Scientist: The target is a DUF6924 domain-containing protein from Nocardioides: MNPDRIVQLVADGLAPLIRTDFSADDAWRRVVEALSQESDVVADGDEYTANLEAISDVGFDTITPETLANAWPREHPGYVILADQRSMREAMSGEDPTVVLVDLSADEEDEEEFGWVFGQAFRCVASEVASVEANLSIANMDFAEFADAVDDDGVFRGF

The starting design is a 65-residue minibinder: MSEIEARIERMLRALRNWGLIDEDSEEELREYLIALFEKYEDGSPKERNKAVLKFFLELIRRRRR

This is the structural model for those sequences.
């Protein structure tokens, strides 16, 4: 797996949304649309769209947070979003699909001082992604704080 | 350093890394953030996050479109 294109997107300030399941194009299209919706959960009375770029490249078929973290250059810290088989199934069923957010921002000092884990991941409903992306972009919340706030089924649905 | 002060320092570093503020404006912003976090000290993370993001929303939008 060659991460160079998505590393550049992260360096440009975007959170790449990466397709990892290629069984159904219409499922992927629904996931992208769900993550492209305007959201007012970021700030009352103001609409916000998450700063994402959707990538459909078979070179990322079946990648995981671990395979991504192992290939990721640490000098380009950021966050990546994976749409996996579960995401596609949920989108086709008419649910608010879930996606996997991946922390590629922790350096060795952060790991030692704060216990952050490079490649840490949590699953998040599409409707909350804009809020998570906005908060992470200005360091208002740590990635781990969202990961620790998932519901009993492992999905972050908001505070 | 308090947890709030540590958070604010990380926020200021992130904003500087993206070129959204410089060293000259940083101290004024630090004082504003201290006051904002004090105002929402007893609030939930949801309340605080909305208040903070409302203040920064225009800067966040300017990073990318």
């Amino acid at each position: 797996m060659n991460p160079d294109r998505i590393v550049q997107l992260v360096a440009d300030g975007l959170a790449p949304l990466i397709r990892t399941d290629f069984s159904a194009d219409d499922a992927w299209r629904r996931v992208v649309e769900a993550l492209s919706q305007e959201s007012d959960v970021v700030a009352d009375g103001d609409e916000y769209t998450a700063n994402l770029e959707a990538i459909s490249d078979v070179g990322f078929d079946t990648i995981t947070p671990e395979t991504l973290a192992n290939a990721w250059p640490r000098e380009h810290p950021g966050y990546v979003i994976l749409a996996d088989q579960r995401s596609m199934r949920e989108a086709m069923s008419g649910e608010d699909p879930t996606v996997v957010l991946v922390d590629l921002s922790a350096d060795e000092e952060d790991e030692e001082e704060f216990g952050w884990v490079f490649g840490q991941a949590f699953r998040c409903v599409a409707s909350e992604v804009a809020s998570v992306e906005a908060n992470l972009s200005i360091a208002n919340m740590d990635f781990a704080e969202f990961a620790d706030a998932v519901d009993d089924d492992g999905v972050f649905r908001g505070f | 350093m308090s947890e709030i002060e540590a958070r604010i320092e990380r926020m200021l570093r992130a904003l500087r890394n993206w070129g959204l503020i410089d060293e000259d404006s940083e101290e004024e912003l630090r004082e504003y953030l201290i006051a904002l976090f004090e105002k929402y000290e007893d609030g939930s993370p949801k309340e605080r996050n909305k208040a903070v993001l409302k203040f920064f929303l225009e800067l966040i939008r300017r990073r990318r479109r």

Where do they meet?

Colleague: Binder helices 1 and 3 gather around target Ile138 and Asn140. Helix 1 also reaches the target's acidic Asp142 and Glu145, while helix 3 runs along the target loop from Val41 to Tyr48. Every structure and binding effect we discuss is computed, not measured.

Scientist: Let's call the best design at each step the parent. What does R7T+R10F+R63Y do?

Colleague: Predicted affinity is far lower, and the mutant cannot be placed reliably on the target. In the parent's helix 1, Arg7 forms salt bridges with target Asp142 and Glu145, and Arg10 with Asp142. Binder Arg63 only grazes the target, so losing the helix 1 charges seems the likelier cause.

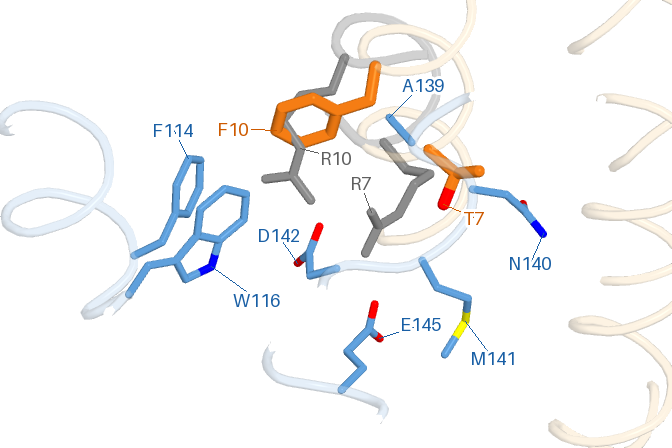
R7T and R10F laid onto the parent's pose near target Phe114, Asp142 and Glu145, with old side chains gray, new ones orange and target residues blue. The close-ups each come from a single predicted structure, whose polar contacts are dashed; a bond that most other predictions lack is treated as absent in the text.

Scientist: And P45A+F56L+R61N, all in helix 3?

Colleague: This also gives much lower predicted affinity. Binder Leu56 still meets target Ile138, but Ala45 loses the proline's contact with target Phe159, and Asn61 loses the arginine's hydrogen bond to the target's Glu47 backbone. Other helix 3 contacts go too, suggesting that the shorter side chains loosen its fit.

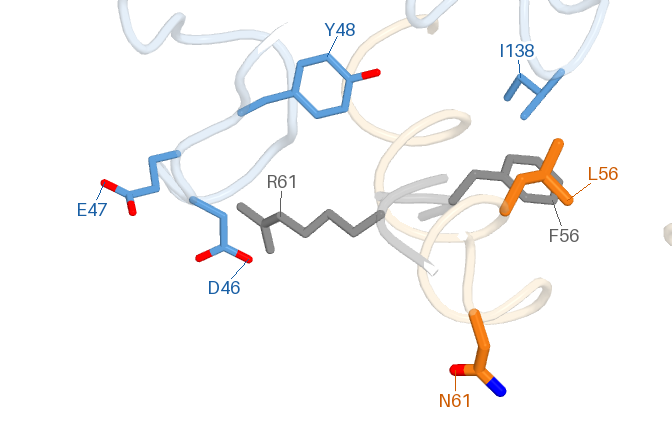
F56L and R61N with target Asp46, Glu47, Tyr48 and Ile138.

Scientist: What about L15F alone?

Colleague: Predicted affinity is higher, and this mutant becomes the parent. Both side chains rest against target Ile138 from helix 1, but the ring may fill that hydrophobic space better. Elsewhere, binder Arg48 gains hydrogen bonds to target Asn140 and binder Pro45 reaches target Met141, although some packing against the target loop is lost.

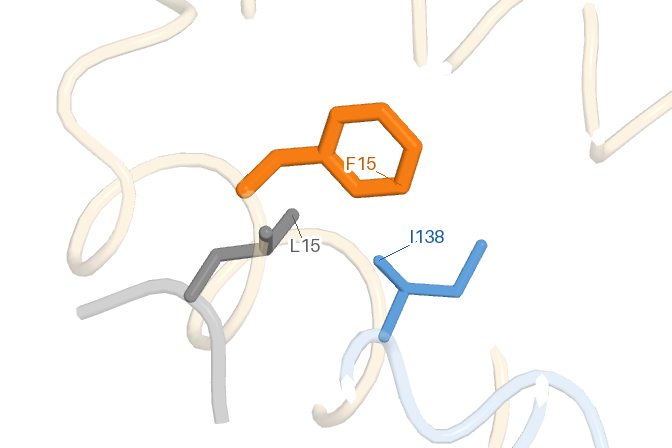
L15F beside target Ile138.

Scientist: How does R48L+N49R+L53K+K54R compare with that parent?

Colleague: Its predicted affinity is far lower, with no dependable binding arrangement. The parent's Arg48 and Asn49 hydrogen-bond to target Asn140, Leu53 nestles against target Val41, Ala134 and Asn135, and Lys54 pairs with target Asp44. Disturbing those hydrogen bonds or burying a charge at position 53 could each be costly.

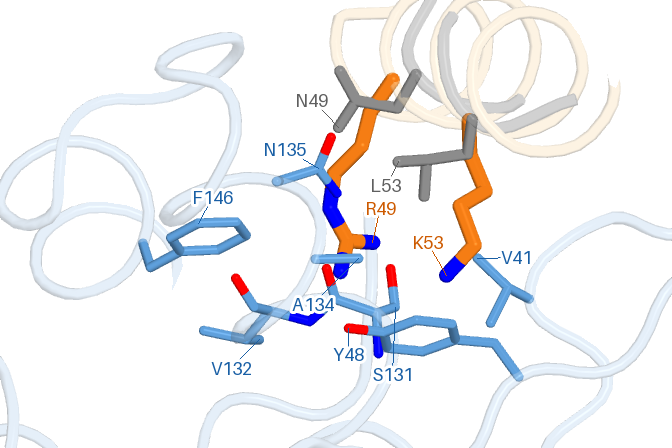
N49R and L53K laid onto the parent's pose near target Val41, Ala134 and Asn135.

Scientist: What happens with R10M+K54E+F56T+L57R?

Colleague: Predicted affinity drops sharply. Binder positions 10 and 54 lose their salt bridges to target Asp142 and Asp44, respectively. Binder Thr56 hardly reaches target Ile138, and Arg57 gives up the leucine's contact with target Tyr48. Glutamate may also be repelled by the acidic loop.

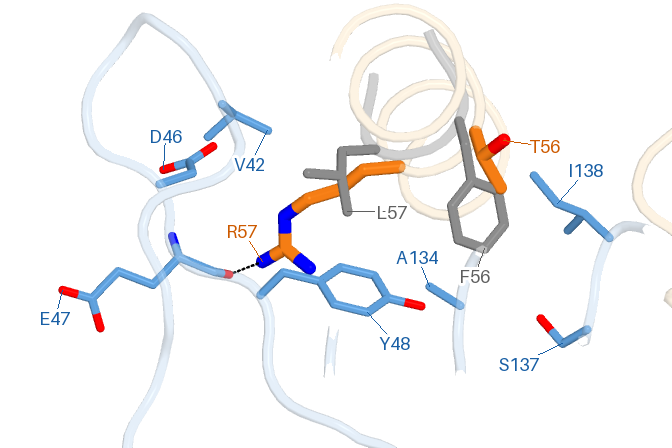
L57R and F56T with target Asp46, Tyr48 and Ile138.

Scientist: And R7Y+K50I+F56A?

Colleague: Again predicted affinity is much lower, and the binder's placement is uncertain. The parent's Lys50 only brushes target Val42, so I suspect the other substitutions. Tyrosine cannot replace binder Arg7's salt bridges, and alanine lacks the ring that binder Phe56 lays against target Ile138.

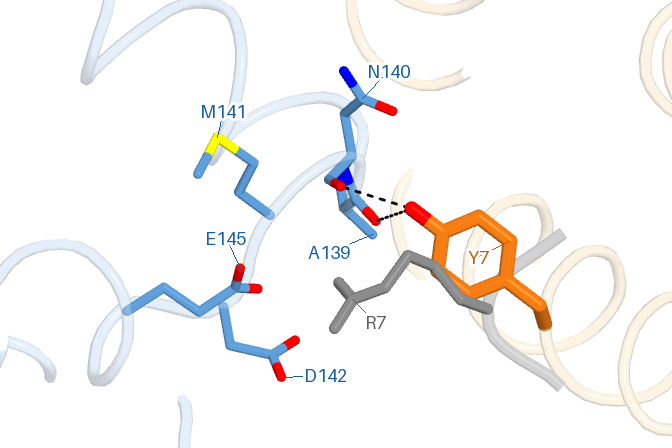
R7Y near target Asn140, Asp142 and Glu145.

Scientist: What comes of F15L+R48L+L53M+K54G?

Colleague: A far lower predicted affinity, without a trustworthy bound structure. This reverses the helpful L15F, removes side chains that bond to target Asn140 and Asp44, and changes the one against target Ala134. Glycine may also destabilize helix 3, but these effects cannot be separated.

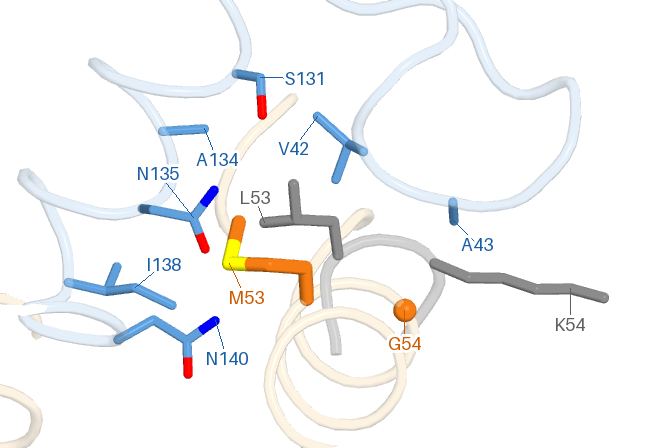
L53M and K54G near target Val42, Ala43, Ala134 and Asn135.

Scientist: How about R7T+P45V+F56W?

Colleague: The mutant falls far below the parent in predicted affinity. Binder Val45 keeps the proline's contacts, and Trp56 extends from target Ile138 to Tyr48 and Ala134. However, binder Thr7 has no salt bridges, and binder Arg48 lets go of target Asn140. The added packing apparently cannot offset those polar losses.

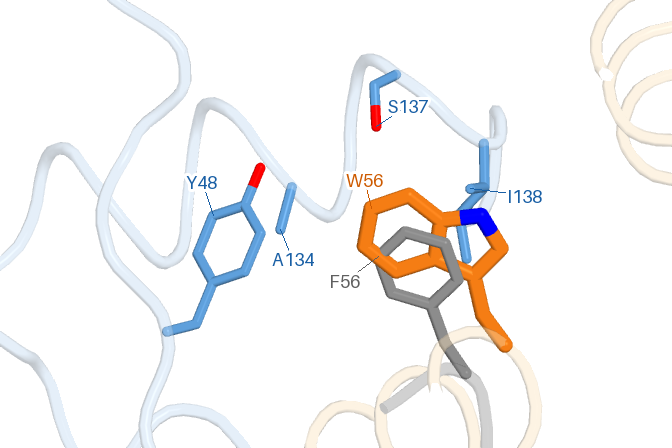
F56W among target Tyr48, Ala134, Ser137 and Ile138.

Scientist: What does K46L+L53H+K54R give?

Colleague: Predicted affinity is much lower, and no convincing complex emerges. The parent's Lys46 lies against target Phe159, and its Leu53 against target Val41 and Ala134. Polar histidine may suit that nonpolar patch poorly, whereas arginine at binder position 54 at least preserves the charge.

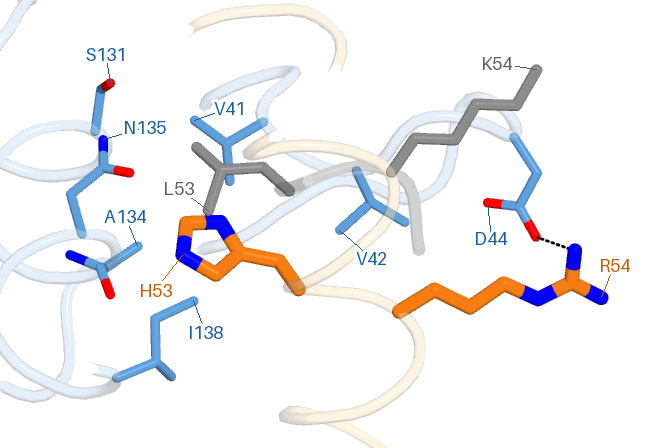
L53H and K54R with target Val41, Asp44 and Ala134.

Scientist: And A14L+L53W+K54R?

Colleague: Here too, predicted affinity is far lower. The local contacts don't explain it: binder Leu14 adds target Ala139, Trp53 packs broadly and hydrogen-bonds to target Asn135, and Arg54 keeps the bridge to target Asp44. But binder Phe15, Pro45 and Lys46 lose contacts, so the added bulk may shift the helices.

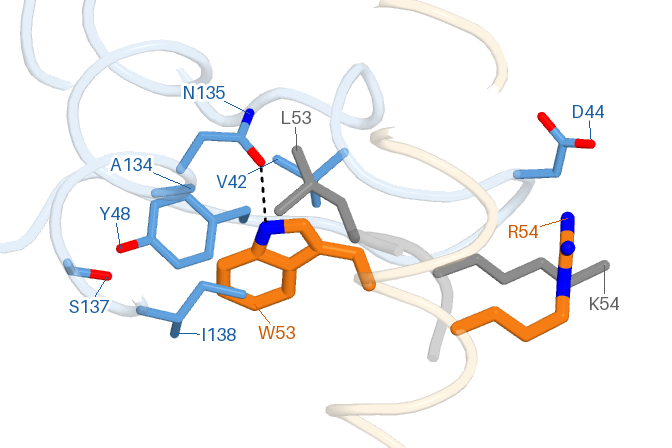
L53W and K54R with target Asp44, Tyr48, Asn135 and Ile138.

Scientist: What is the effect of A14N+F15M+N49D+K54D?

Colleague: It lowers predicted affinity greatly and leaves the binding mode unresolved. The parent's Ala14 and Phe15 touch target Ile138, Asn49 bonds to target Asn140, and Lys54 pairs with target Asp44. All those contacts are put at risk, and new aspartates probably suit this acidic surface badly.

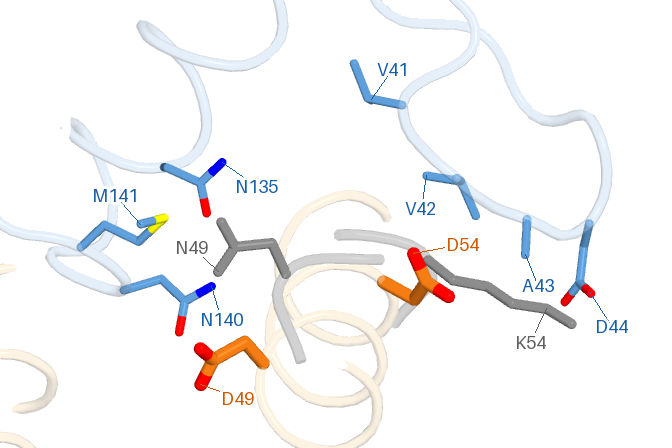
N49D and K54D near target Asp44, Asn135 and Asn140.

Scientist: How does W18K+F55V+F56Y fare?

Colleague: It has higher predicted affinity, so all three substitutions enter the parent. Binder Tyr56 keeps target Ile138, adds packing with Tyr48 and Ala134, and hydrogen-bonds to Tyr48. Binder Lys18 settles against target Ser137 and Ile138, which the tryptophan only skims, while position 55 stays off the interface. Binder Arg10 loses its salt bridge in this model. Tyrosine's ring and hydroxyl plausibly help, but no mutant isolates them.

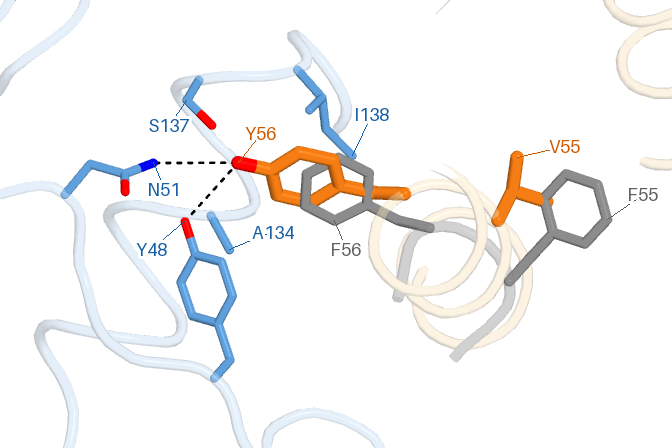
F56Y and F55V with target Tyr48, Ala134 and Ile138.

Scientist: What about M11W, in helix 1?

Colleague: Predicted affinity is lower. The methionine lies against target Ala139 and Asn140, and tryptophan adds hydrogen bonds to both. Meanwhile, binder Asn49 loses target Met141 and binder Tyr56 loses target Ala134. The large ring may gain its bonds at the expense of helix 3's fit.

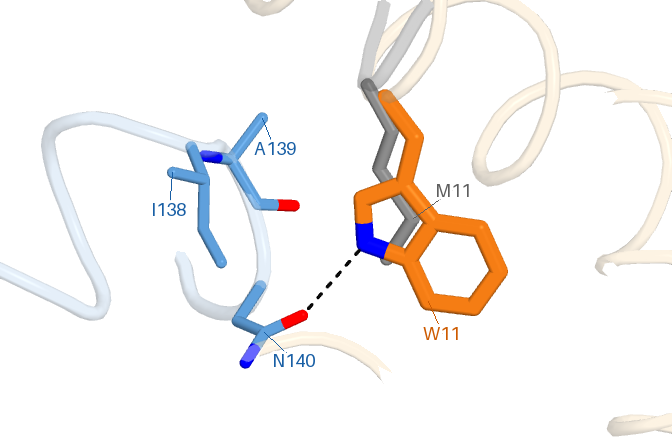
M11W beside target Ile138, Ala139 and Asn140.

Scientist: And S2T+E3P+M11I+L53V?

Colleague: Predicted affinity rises, and this mutant takes over as parent. Binder positions 2 and 3 make no lasting target contact before or after. Binder Ile11 keeps only target Asn140, and Val53 only target Ala134, yet binder Lys46 and Lys50 gain salt bridges to target Asp40. Compact side chains may let helix 3 sit better against the loop, though the credit belongs to the set.

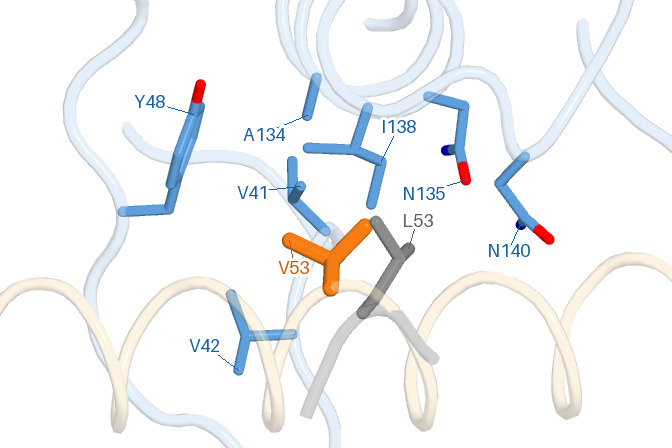
L53V near target Val41, Ala134 and Asn135.

Scientist: What does V52N do by itself?

Colleague: It sends predicted affinity far lower, and the binder no longer has a well-defined position. The parent's Val52, in helix 3, rests against target Asn140. Asparagine is close in size but polar, so this spot seems to need nonpolar packing even though its partner is polar.

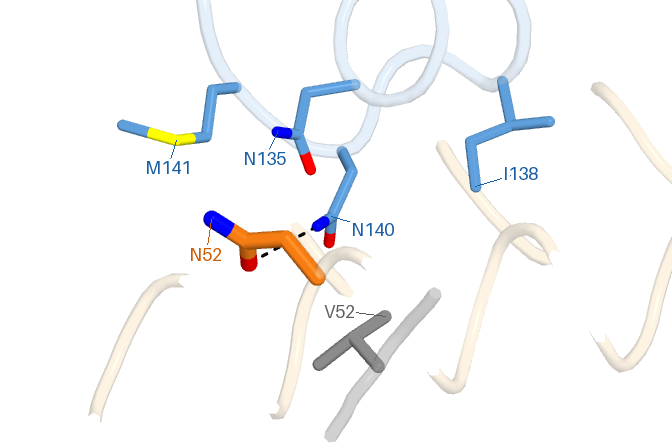
V52N with target Asn135, Ile138, Asn140 and Met141.

Scientist: And V52Y+L57R+R61H?

Colleague: This one is lower in predicted affinity. Binder Tyr52 still touches target Asn140, and Arg57 adds a salt bridge to target Asp46 and a hydrogen bond to the Glu47 backbone. Binder His61, however, loses the arginine's bridge to Asp46. That pairing merely moves, and the contacts don't clearly explain the decline.

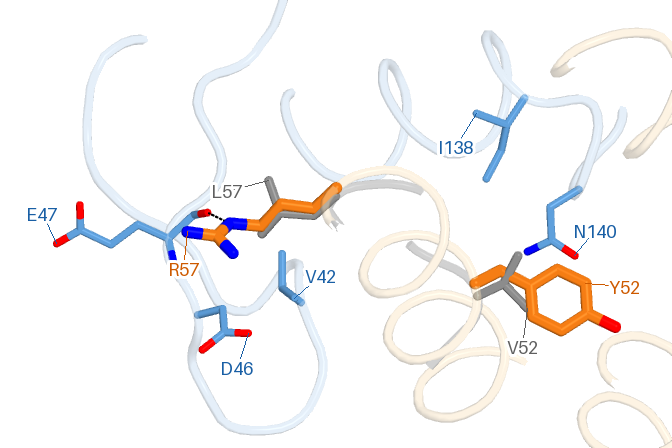
L57R and V52Y with target Asp46, Glu47 and Asn140.

Scientist: What happens with A14F+P45R+A51D+Y56R?

Colleague: Predicted affinity is much lower. Binder Phe14 and Arg45 add contacts with target Ser137 and Met141, respectively, and position 51 stays marginal. But binder Arg56 loses target Tyr48, Phe15 leaves target Ile138, and Lys46 parts from target Asp40. Disturbed packing around Ile138 is a plausible cause.

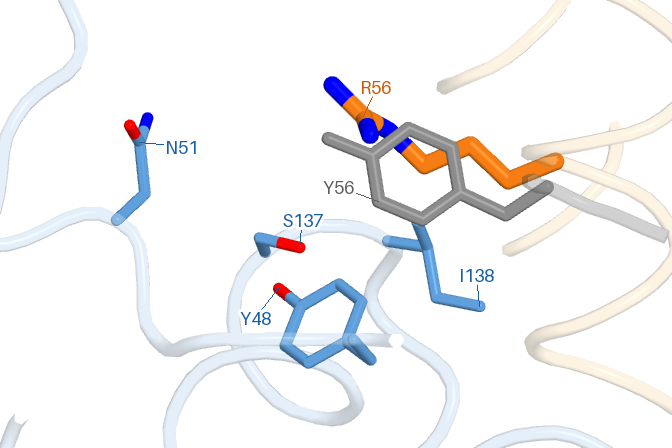
Y56R with target Tyr48, Asn51, Ser137 and Ile138.

Scientist: Which design is best overall?

Colleague: The one carrying S2T+E3P+M11I+L15F+W18K+L53V+F55V+F56Y, with a confidently modelled interface and far higher predicted affinity than the start. Its sequence is: MTPIEARIERILRAFRNKGLIDEDSEEELREYLIALFEKYEDGSPKERNKAVVKVYLELIRRRRR

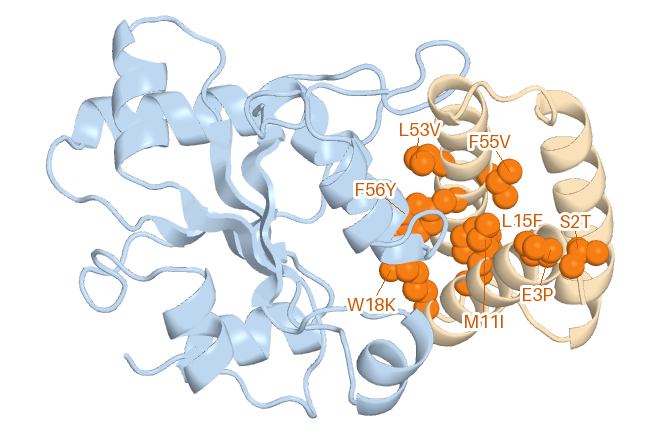
The final complex, with the target pale blue, the binder pale orange and side chains that differ from the start as orange spheres.

Scientist: So what does this target want from a binder?

Colleague: The predictions favor a closely fitted, mostly nonpolar center. Binder Ala14, Phe15 and Tyr56 surround target Ile138, with the tyrosine also reaching target Tyr48. Compact binder Ile11 and Val52 meet target Asn140, binder Asn49 hydrogen-bonds to it, and binder Val53 sits on target Ala134.

Around that center, they favor positive charge: binder Arg7 and Arg10 at the target's Asp142 and Glu145 patch, Lys46 and Lys50 at target Asp40, and Lys54 and Arg61 at target Asp46.

They disfavor tryptophan at binder position 11 and asparagine at 52, which, like the benefit of Phe15, are shown by single substitutions. Combined mutants argue less directly against removing Arg7, adding acids along helix 3, enlarging Ala14, putting bulky or polar residues at 53, and giving up the ring at 56. Extra contacts at one position are no guarantee of higher predicted affinity, especially when others are lost.